The target is a type II toxin-antitoxin system RelE/ParE family toxin from Holophagaceae.

Target sequence: MATLKILFTDRALREMREILGFIAQDNPGAASDLAEQIMKSLDNKARFPKSGRRIPEAPDHPARELILPPCRIFYSMNEKALHVLGLIRSEQQFLLSRLGH

Starting nanobody, numbered sequentially along its chain: QVQLVETGGGLVQAGGSLRLSCAASGNFFLIFSMGWYRQAPGKQRELVAAIIGSRRIDYADSVQGRFTISRDNAKNAVYLQMNSLTPEDTAVYFCNARVLVLGIEPSYLDYWGQGTQVTVSS

Backbone model:
């Protein structure tokens, strides 16, 4: 199985920076651990992109989610790439607009 | 761009101790790991000790029990306490930092210091 390239949208980059930056204020090492976990989990989805479940709040949307506490990570894929669409903390309200464009 | 400044090298007699320091400065989002590598003449650069993430510490087998790595997150600094030194520890010691760079394709970049000479005499 081919491994898809992982690409982040501008929203996903901003959200990742916000989550990791907040943690890093008090514990830079924990922020580094979470960043590693995020990238490893995305690498797994880049190999097996259909293994993520549909988003419960938007089951008809083609995007999928990856649960990696404290984060929910949203992604879509085509034949060339896995697109990371957004990242939220698990307690944040899901908004369909995060699945973007 | 990350800059690494090493201090603390020098000449010491066998059985002695040295403490190396390395501080990172510059524009970066997140340092993933910091550590020390060394290179003796005619040899490849090898890992000595590294701190990865919050708690993982890796030591080369040859320094386990004699060297201790520690870090100061407020200063983005890493330290290597080297005890019970032997002539086989003679090398240039390099500080390394692996940094997460955020972009459309996130990546890790390695930065290296210029090195500090450690010489252990008989």
């Amino acid at each position: 199985m081919a491994t898809l390239k992982i690409l982040f949208t501008d929203r996903a980059l901003r959200e990742m920076r916000e989550i990791l930056g907040f943690i890093a204020q008090d514990n830079p090492g924990a922020a580094s651990d979470l960043a590693e976990q995020i990238m490893k989990s995305l690498d797994n989805k880049a190999r097996f992109p259909k293994s993520g479940r549909r988003i419960p709040e938007a089951p008809d949307h083609p995007a999928r989610e990856l649960i990696l506490p404290p984060c929910r990570i949203f992604y879509s894929m085509n034949e060339k790439a896995l697109h990371v669409l957004g990242l939220i903390r698990s307690e944040q309200q899901f908004l369909l607009s995060r699945l973007g464009h | 761009q990350v800059q690494l400044v090493e201090t603390g090298g020098g000449l010491v007699q066998a059985g002695g101790s040295l403490r190396l320091s390395c501080a990172a400065s510059g524009n970066f989002f997140l340092i993933f790991s910091m550590g020390w590598y060394r290179q003796a003449p005619g040899k490849q650069r090898e890992l000595v000790a590294a701190i990865i993430g919050s708690r993982r510490i890796d030591y080369a087998d040859s320094v386990q029990g004699r060297f201790t790595i520690s870090r100061d997150n407020a200063k983005n600094a890493v330290y290597l306490q080297m005890n019970s030194l032997t002539p086989e520890d003679t090398a240039v010691y390099f500080c390394n930092a692996r940094v997460l760079v955020l972009g459309i394709e996130p990546s890790y970049l390695d930065y290296w210091g210029q090195g500090t000479q450690v010489t252990v005499s008989s």

All structures and outcomes here come from computation, and none has been measured in an experiment.

## Design 1: positions 29 and 102

We mutate the nanobody's Phe29 to Met and Leu102 to Tyr, and the modelled interface deteriorates sharply. Originally, Phe29 in CDR1 rests on target Arg17 and Leu20, and Leu102 in CDR3 on target Met16 and Arg17. The variant cannot be placed with confidence, so its contacts are unknown. The starting nanobody remains our incumbent, the best design so far.

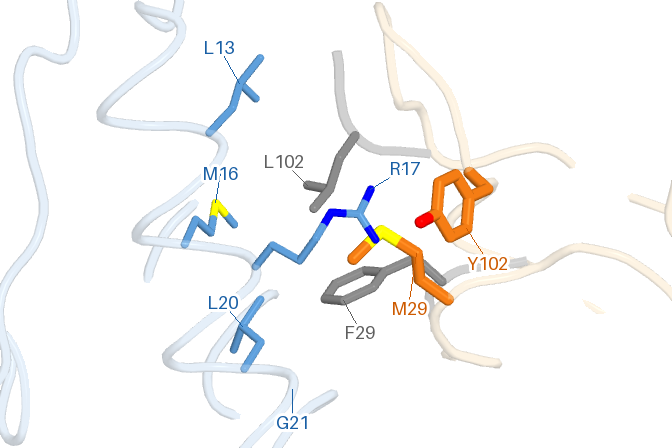
Phe29 to Met and Leu102 to Tyr, overlaid on the earlier pose near target Met16, Arg17 and Leu20, with old side chains gray, new ones orange and target residues blue. Only one of the repeated predictions is pictured each time, with dashes for its possible hydrogen bonds; the description keeps to bonds found in a majority of the models.

## Design 2: positions 29 and 102

With Phe29 to Gln and Leu102 to Lys, the modelled interface deteriorates badly, and again no reliable pose emerges. Both mutations put polar groups where hydrophobic side chains met the target helix, and lysine may also be repelled by target Arg17. We keep the incumbent.

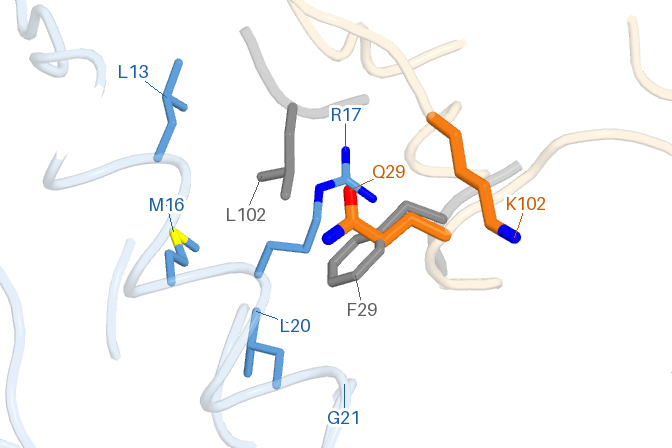
Phe29 to Gln and Leu102 to Lys, overlaid on the earlier pose beside target Met16, Arg17 and Leu20.

## Design 3: positions 32 and 108

Next come Phe32 to Asn in CDR1 and Tyr108 to Phe in CDR3. The modelled interface improves, and this becomes the incumbent. Where Phe32 leaned on target Glu36, asparagine hydrogen-bonds to both Glu36 and Ser32 of the target, a plausible match for that polar surface. Phe108 settles against target Ala35, Glu36 and Met39, which tyrosine only grazed.

Elsewhere, the binder's Arg98 gains a salt bridge to target Glu36 and its Leu30 reaches target Leu20, while its Ile31 loses a backbone hydrogen bond to target Ser32. We cannot divide the credit between the mutations.

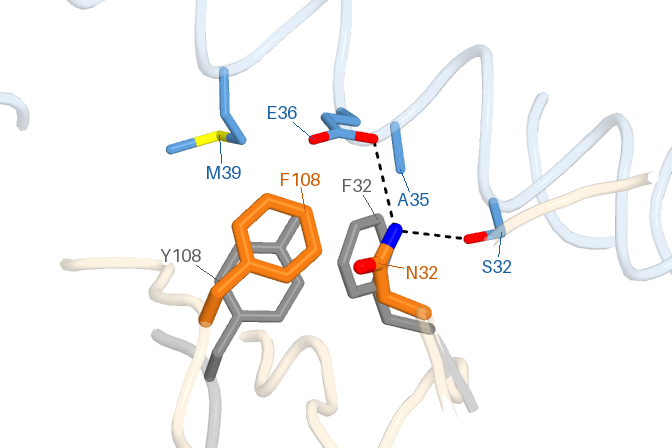
Tyr108 to Phe and Phe32 to Asn, with target Ser32, Ala35, Glu36 and Met39.

## Design 4: positions 98 and 108

Arg98 to Lys and Phe108 to Trp, both in CDR3, make the modelled interface deteriorate. Tryptophan covers the same target residues as phenylalanine, but the shorter lysine does not maintain the salt bridge to target Glu36. That loss may contribute, as may the larger ring. Design 3 stays the incumbent.

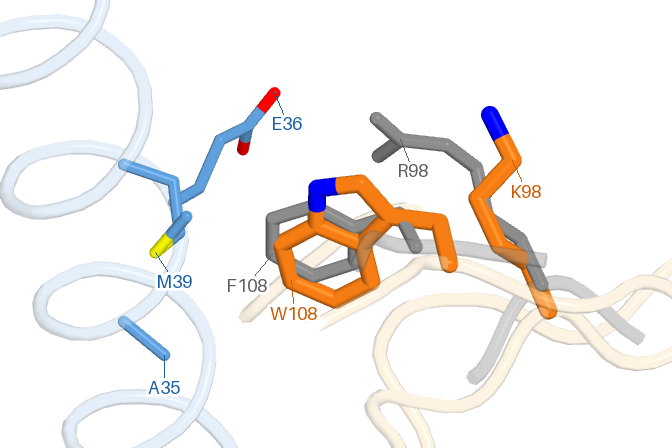
Phe108 to Trp and Arg98 to Lys, beside target Ala35, Glu36 and Met39.

## Design 5: positions 30 and 32

In CDR1 we try Leu30 to Phe and Asn32 to Ile. The modelled interface deteriorates, so neither is kept. Position 30 retains target Ala31 but trades Leu20 for Ala24 and Ser32. Isoleucine's side chain cannot make asparagine's hydrogen bonds and only brushes the helix.

The binder's Arg98 loses its salt bridge, and Phe108 slips off target Ala35 and Glu36. Gains from binder Ile31 to target Ser32 and binder Leu100 to target Met39 apparently do not compensate.

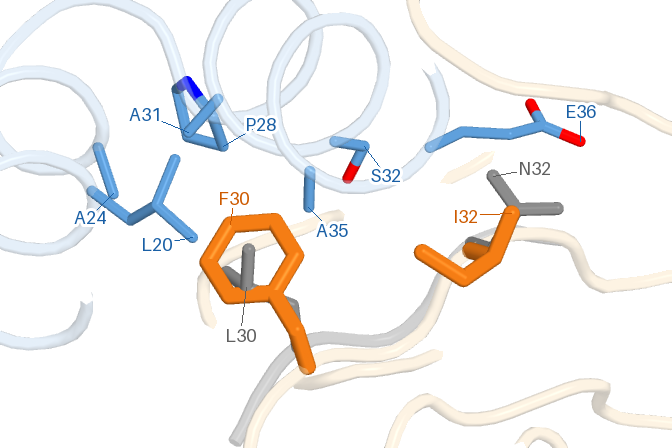
Leu30 to Phe and Asn32 to Ile, among target Leu20, Ala24, Ala31, Ser32 and Glu36.

## Design 6: positions 30 and 106

Pairing Leu30 to Phe with Pro106 to Gly, we see the modelled interface deteriorate steeply, leaving no trustworthy pose. Pro106 in CDR3 had rested on target Phe8 and Met39. Glycine removes that packing surface and loosens the loop, which could add to any cost of the ring at 30. The incumbent stands.

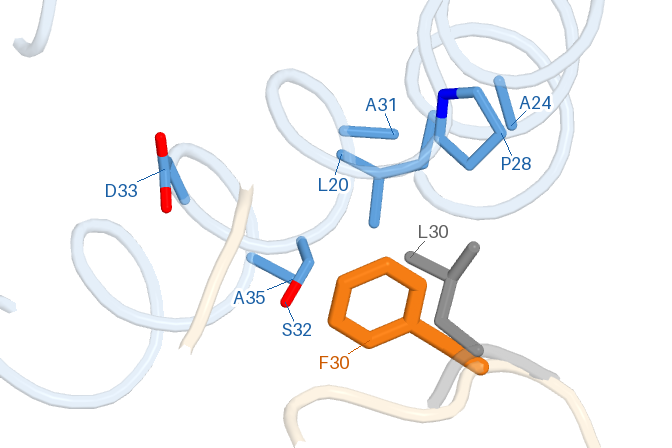
Leu30 to Phe, overlaid on the earlier pose near target Leu20, Ala24 and Ala31.

## Design 7: positions 103 and 104

Gly103 to Thr and Ile104 to Arg alter CDR3, and the modelled interface improves, giving a new incumbent. Threonine, like glycine, hardly meets target Phe8 and Leu13. Arginine gives up isoleucine's packing on target Leu7, but preserves the main-chain hydrogen bond with target Phe8 and adds a side-chain bond to that residue's backbone. This may secure the loop along the target's strand.

The binder's Phe29 also gains target Gly21, and its Asn32 gains a backbone hydrogen bond to target Ser32. Leu30's contact with target Leu20 and Arg98's salt bridge disappear, so that bridge seems dispensable.

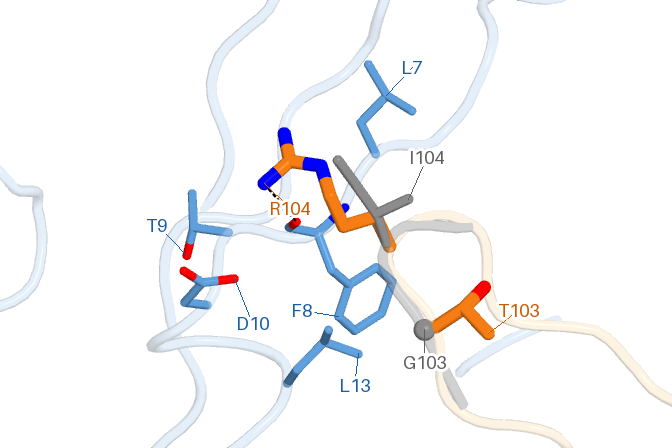
Ile104 to Arg and Gly103 to Thr, alongside target Leu7, Phe8 and Leu13.

## Design 8: positions 30 and 102

After Leu30 to Ile and Leu102 to Phe, the modelled interface deteriorates. Position 30 shifts from target Ala31 to Ser32, and Phe102 adds target Leu13 to Met16 and Arg17. There are other gains, including a salt bridge from binder Arg104 to target Asp10, so the contacts do not explain the result. We stay with design 7.

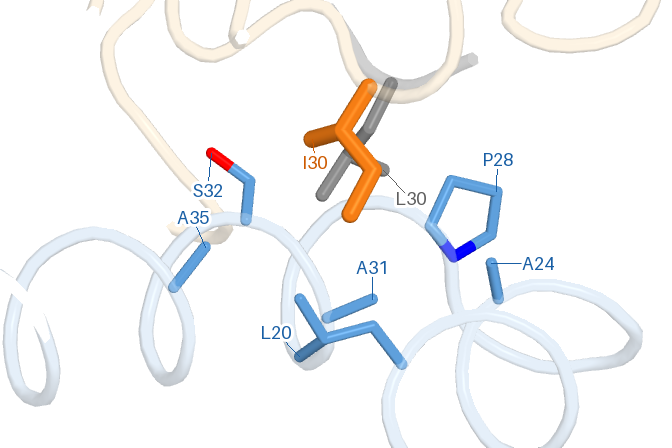
Leu30 to Ile, near target Ala31 and Ser32.

## Design 9: positions 106 and 109

The modelled interface improves with Pro106 to Val and Leu109 to Val, and both pass into the new incumbent. Valine at 106 sits on target Phe8 and Met39, as proline did, offering a compact hydrophobic group to a hydrophobic patch. Position 109, also in CDR3, makes no lasting contact before or after. The contacts leave the gain unexplained.

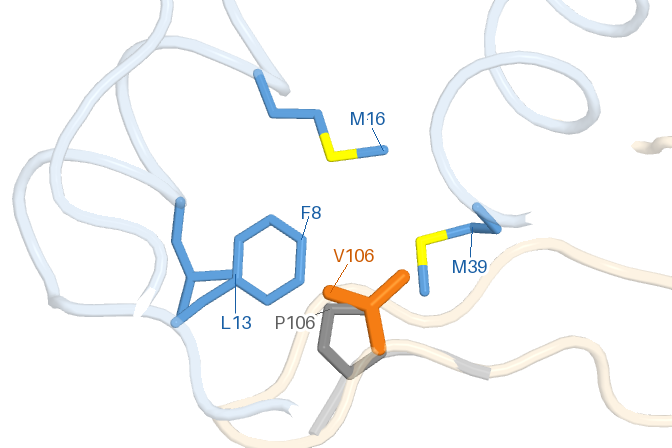
Pro106 to Val, with target Phe8, Leu13, Met16 and Met39.

## Design 10: positions 29 and 52

Now we make Phe29 to Val and, in CDR2, Ile52 to Leu. The modelled interface deteriorates greatly, and we discard both. Phenylalanine spanned target Arg17, Leu20 and Gly21, whereas valine reaches only Arg17, suggesting that this surface suits a broad ring. Position 52 loses its faint touch on target Glu36, and binder Ser54 loses its main-chain hydrogen bond with target Gly29.

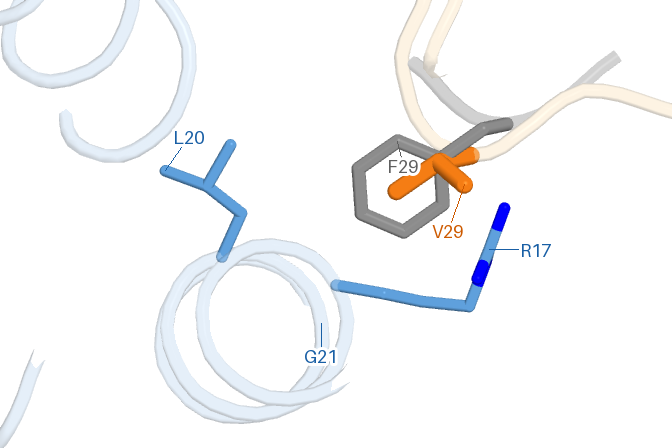
Phe29 to Val, facing target Arg17, Leu20 and Gly21.

## Design 11: positions 98 and 108

When Arg98 to Lys accompanies Phe108 to Gly, the modelled interface deteriorates. This time position 98 has no steady partner to lose. Glycine, however, abandons target Ala35, Glu36 and Met39, making the missing ring the likelier cause. Although binder Leu30 picks up target Pro28 and binder Val106 picks up target Met16, the incumbent holds.

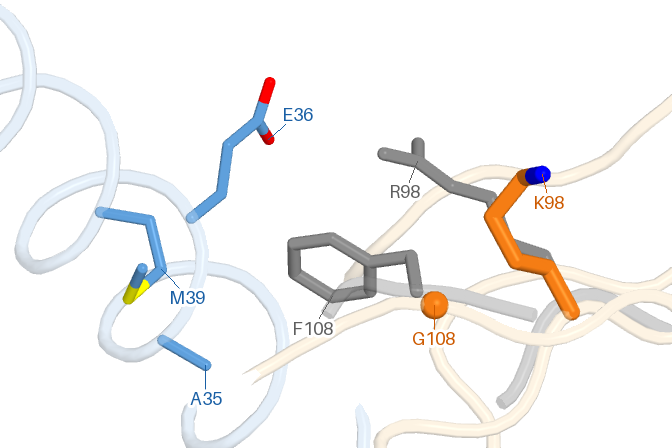
Phe108 to Gly and Arg98 to Lys, near target Ala35, Glu36 and Met39.

## Design 12: positions 30 and 104

Leu30 to Tyr with Arg104 to Leu makes the modelled interface deteriorate severely, with no dependable pose. In the incumbent, which we retain, Leu30 touches target Ala31, while Arg104 now lies on target Leu7 and pairs with the backbone of Phe8. A ring at 30 may fit poorly, as in designs 5 and 6, but it has never been tested alone.

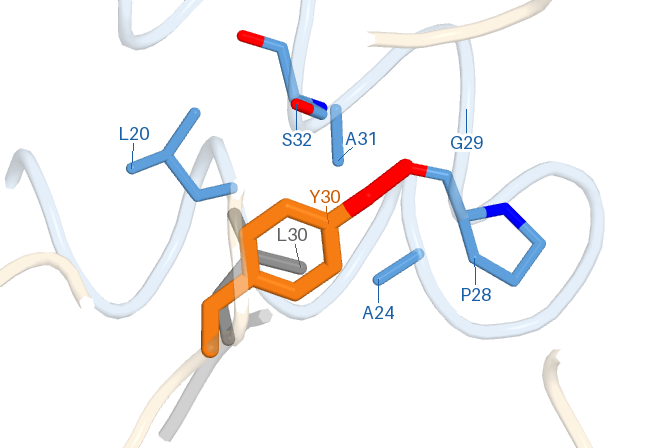
Leu30 to Tyr, overlaid on the earlier pose near target Ala24, Pro28 and Ala31.

## Design 13: positions 104 and 106

We introduce Arg104 to Pro and Val106 to Pro, and the modelled interface deteriorates. Pro104 loses both target Leu7 and the main-chain bond to target Phe8, consistent with proline having no backbone NH to donate. Binder Glu105 loses its salt bridge to target Lys5, and binder Phe108 leaves target Ala35. Pro106 does extend its packing to target Leu13 and Met16, but the incumbent is unchanged.

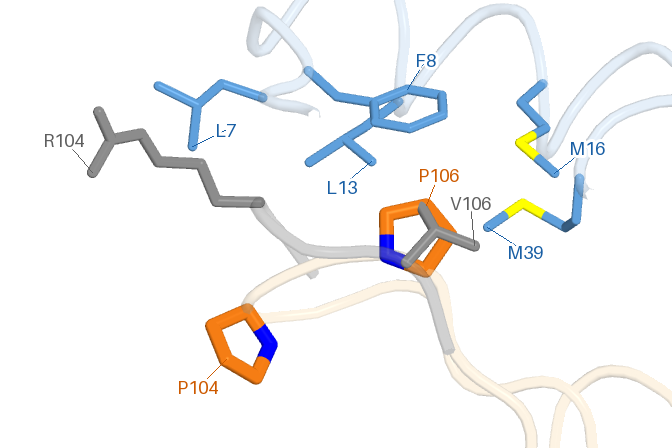
Val106 to Pro and Arg104 to Pro, with target Leu7, Phe8, Leu13, Met16 and Met39.

## Design 14: positions 104 and 106

For Arg104 to Val and Val106 to Leu, the modelled interface deteriorates, and neither goes forward. Val104 preserves the backbone pairing and lies against target Leu7 and Phe8, while Leu106 adds target Met16. Yet binder Phe108 loses its packing on target Ala35, Glu36 and Met39. Perhaps the longer leucine displaces that ring, which shares Met39 with it.

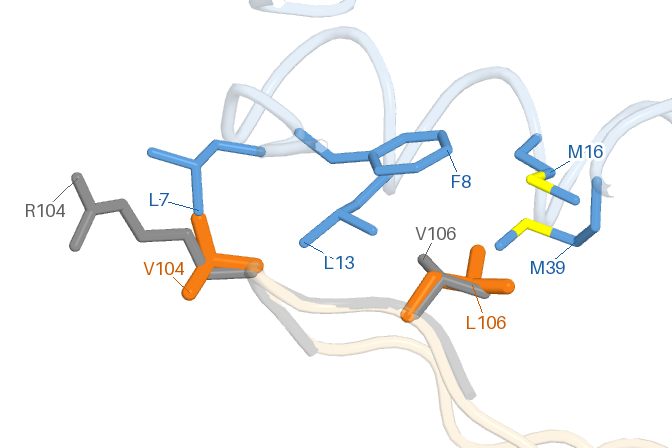
Arg104 to Val and Val106 to Leu, beside target Leu7, Phe8, Met16 and Met39.

## Design 15: positions 53 and 104

Gly53 to Tyr in CDR2, together with Arg104 to Ser, causes the modelled interface to deteriorate markedly. Serine keeps the main-chain bond with target Phe8 but leaves Leu7. Tyrosine presses on target Pro28, Gly29 and Ser32, where glycine made only light contact.

Its bulk may push the loops away, since binder Ser54 loses its backbone hydrogen bonds to target Gly29 and Asp33, and binder Asn32 loses its own to target Ser32. We keep the incumbent.

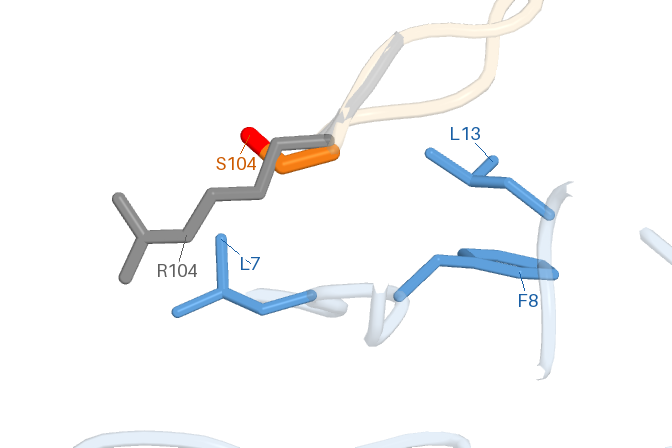
Arg104 to Ser, next to target Leu7, Phe8 and Leu13.

## Design 16: positions 100 and 102

With Leu100 to Asp and Leu102 to Ile in CDR3, the modelled interface deteriorates drastically, and the pose is too uncertain to read. Leu100 had skimmed target Met16, Leu20 and Ala35, nonpolar surroundings where a charge would probably be costly. Isoleucine's different branching might also disturb the fit on target Met16 and Arg17. Both mutations are dropped.

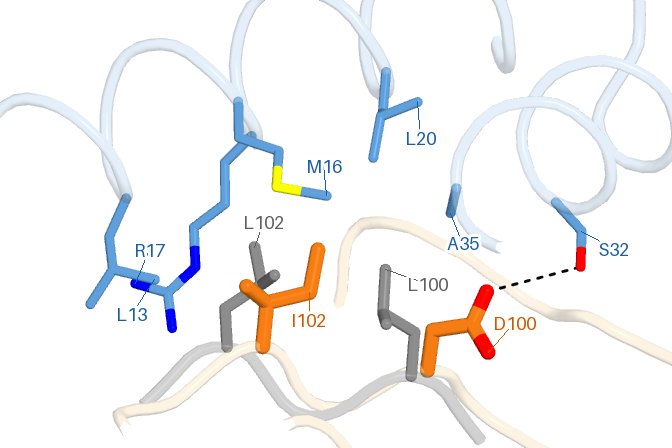
Leu102 to Ile and Leu100 to Asp, overlaid on the earlier pose near target Met16, Arg17, Leu20 and Ala35.

## Design 17: positions 53 and 54

In CDR2, Gly53 to Ala and Ser54 to Arg leave us with a modelled interface that deteriorates. Alanine packs against target Ser32 and Asp33. Arginine replaces serine's side-chain hydrogen bond to target Asp33 with a salt bridge, but the main-chain bond with target Gly29 is gone. Close backbone approach may matter more here than charge pairing, and the incumbent remains.

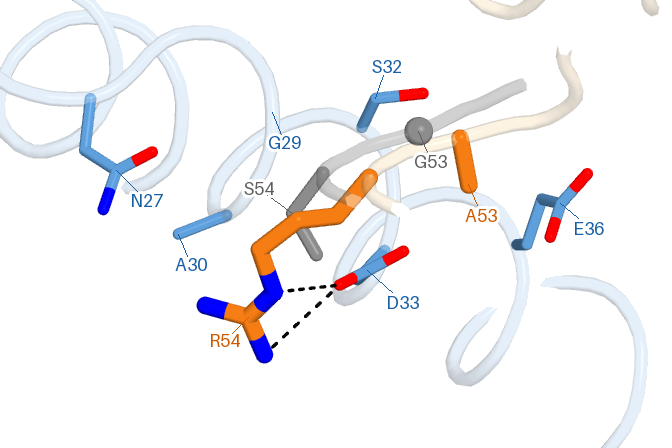
Ser54 to Arg and Gly53 to Ala, with target Gly29, Ser32 and Asp33.

## What the predictions favor

Design 9 is the best overall, with a confident modelled interface that improves greatly on the start. It carries Phe32 to Asn, Gly103 to Thr, Ile104 to Arg, Pro106 to Val, Tyr108 to Phe and Leu109 to Val.

Final nanobody: QVQLVETGGGLVQAGGSLRLSCAASGNFFLINSMGWYRQAPGKQRELVAAIIGSRRIDYADSVQGRFTISRDNAKNAVYLQMNSLTPEDTAVYFCNARVLVLTREVSFVDYWGQGTQVTVSS

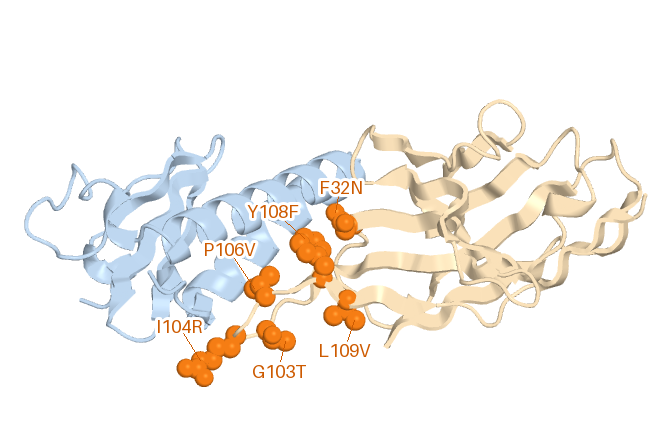
The final complex, with the target pale blue, the binder pale orange and side chains that differ from the start as orange spheres.

Because mutations came in pairs, individual preferences are inferences. Along the target's strand, the predictions favor arginine at binder position 104, its backbone paired with target Phe8, and an acidic Glu105 facing target Lys5. They favor compact valine at 106 on target Phe8 and Met39, with phenylalanine at 108 over target Ala35, Glu36 and Met39.

On the target helix running through Met16 to Gly21, they favor hydrophobic cover from the binder's Phe29 and Leu102. On the next helix, binder Leu30 rests on target Ala31, while small polar side chains supply hydrogen bonds: binder Asn32 to target Ser32 and Glu36, and binder Ser54 to target Gly29 and Asp33. Glycine at 53 seems to allow that close approach, and framework Asn73 touches target Pro28.

The predictions argue against smaller or polar residues at binder position 29, rings at 30, added bulk at 53 and 54, charge at 100 or 102, proline at 104, and glycine at 106 or 108. They favor preserving the backbone hydrogen bonds and the seating of Phe108 over simply adding contacts or salt bridges.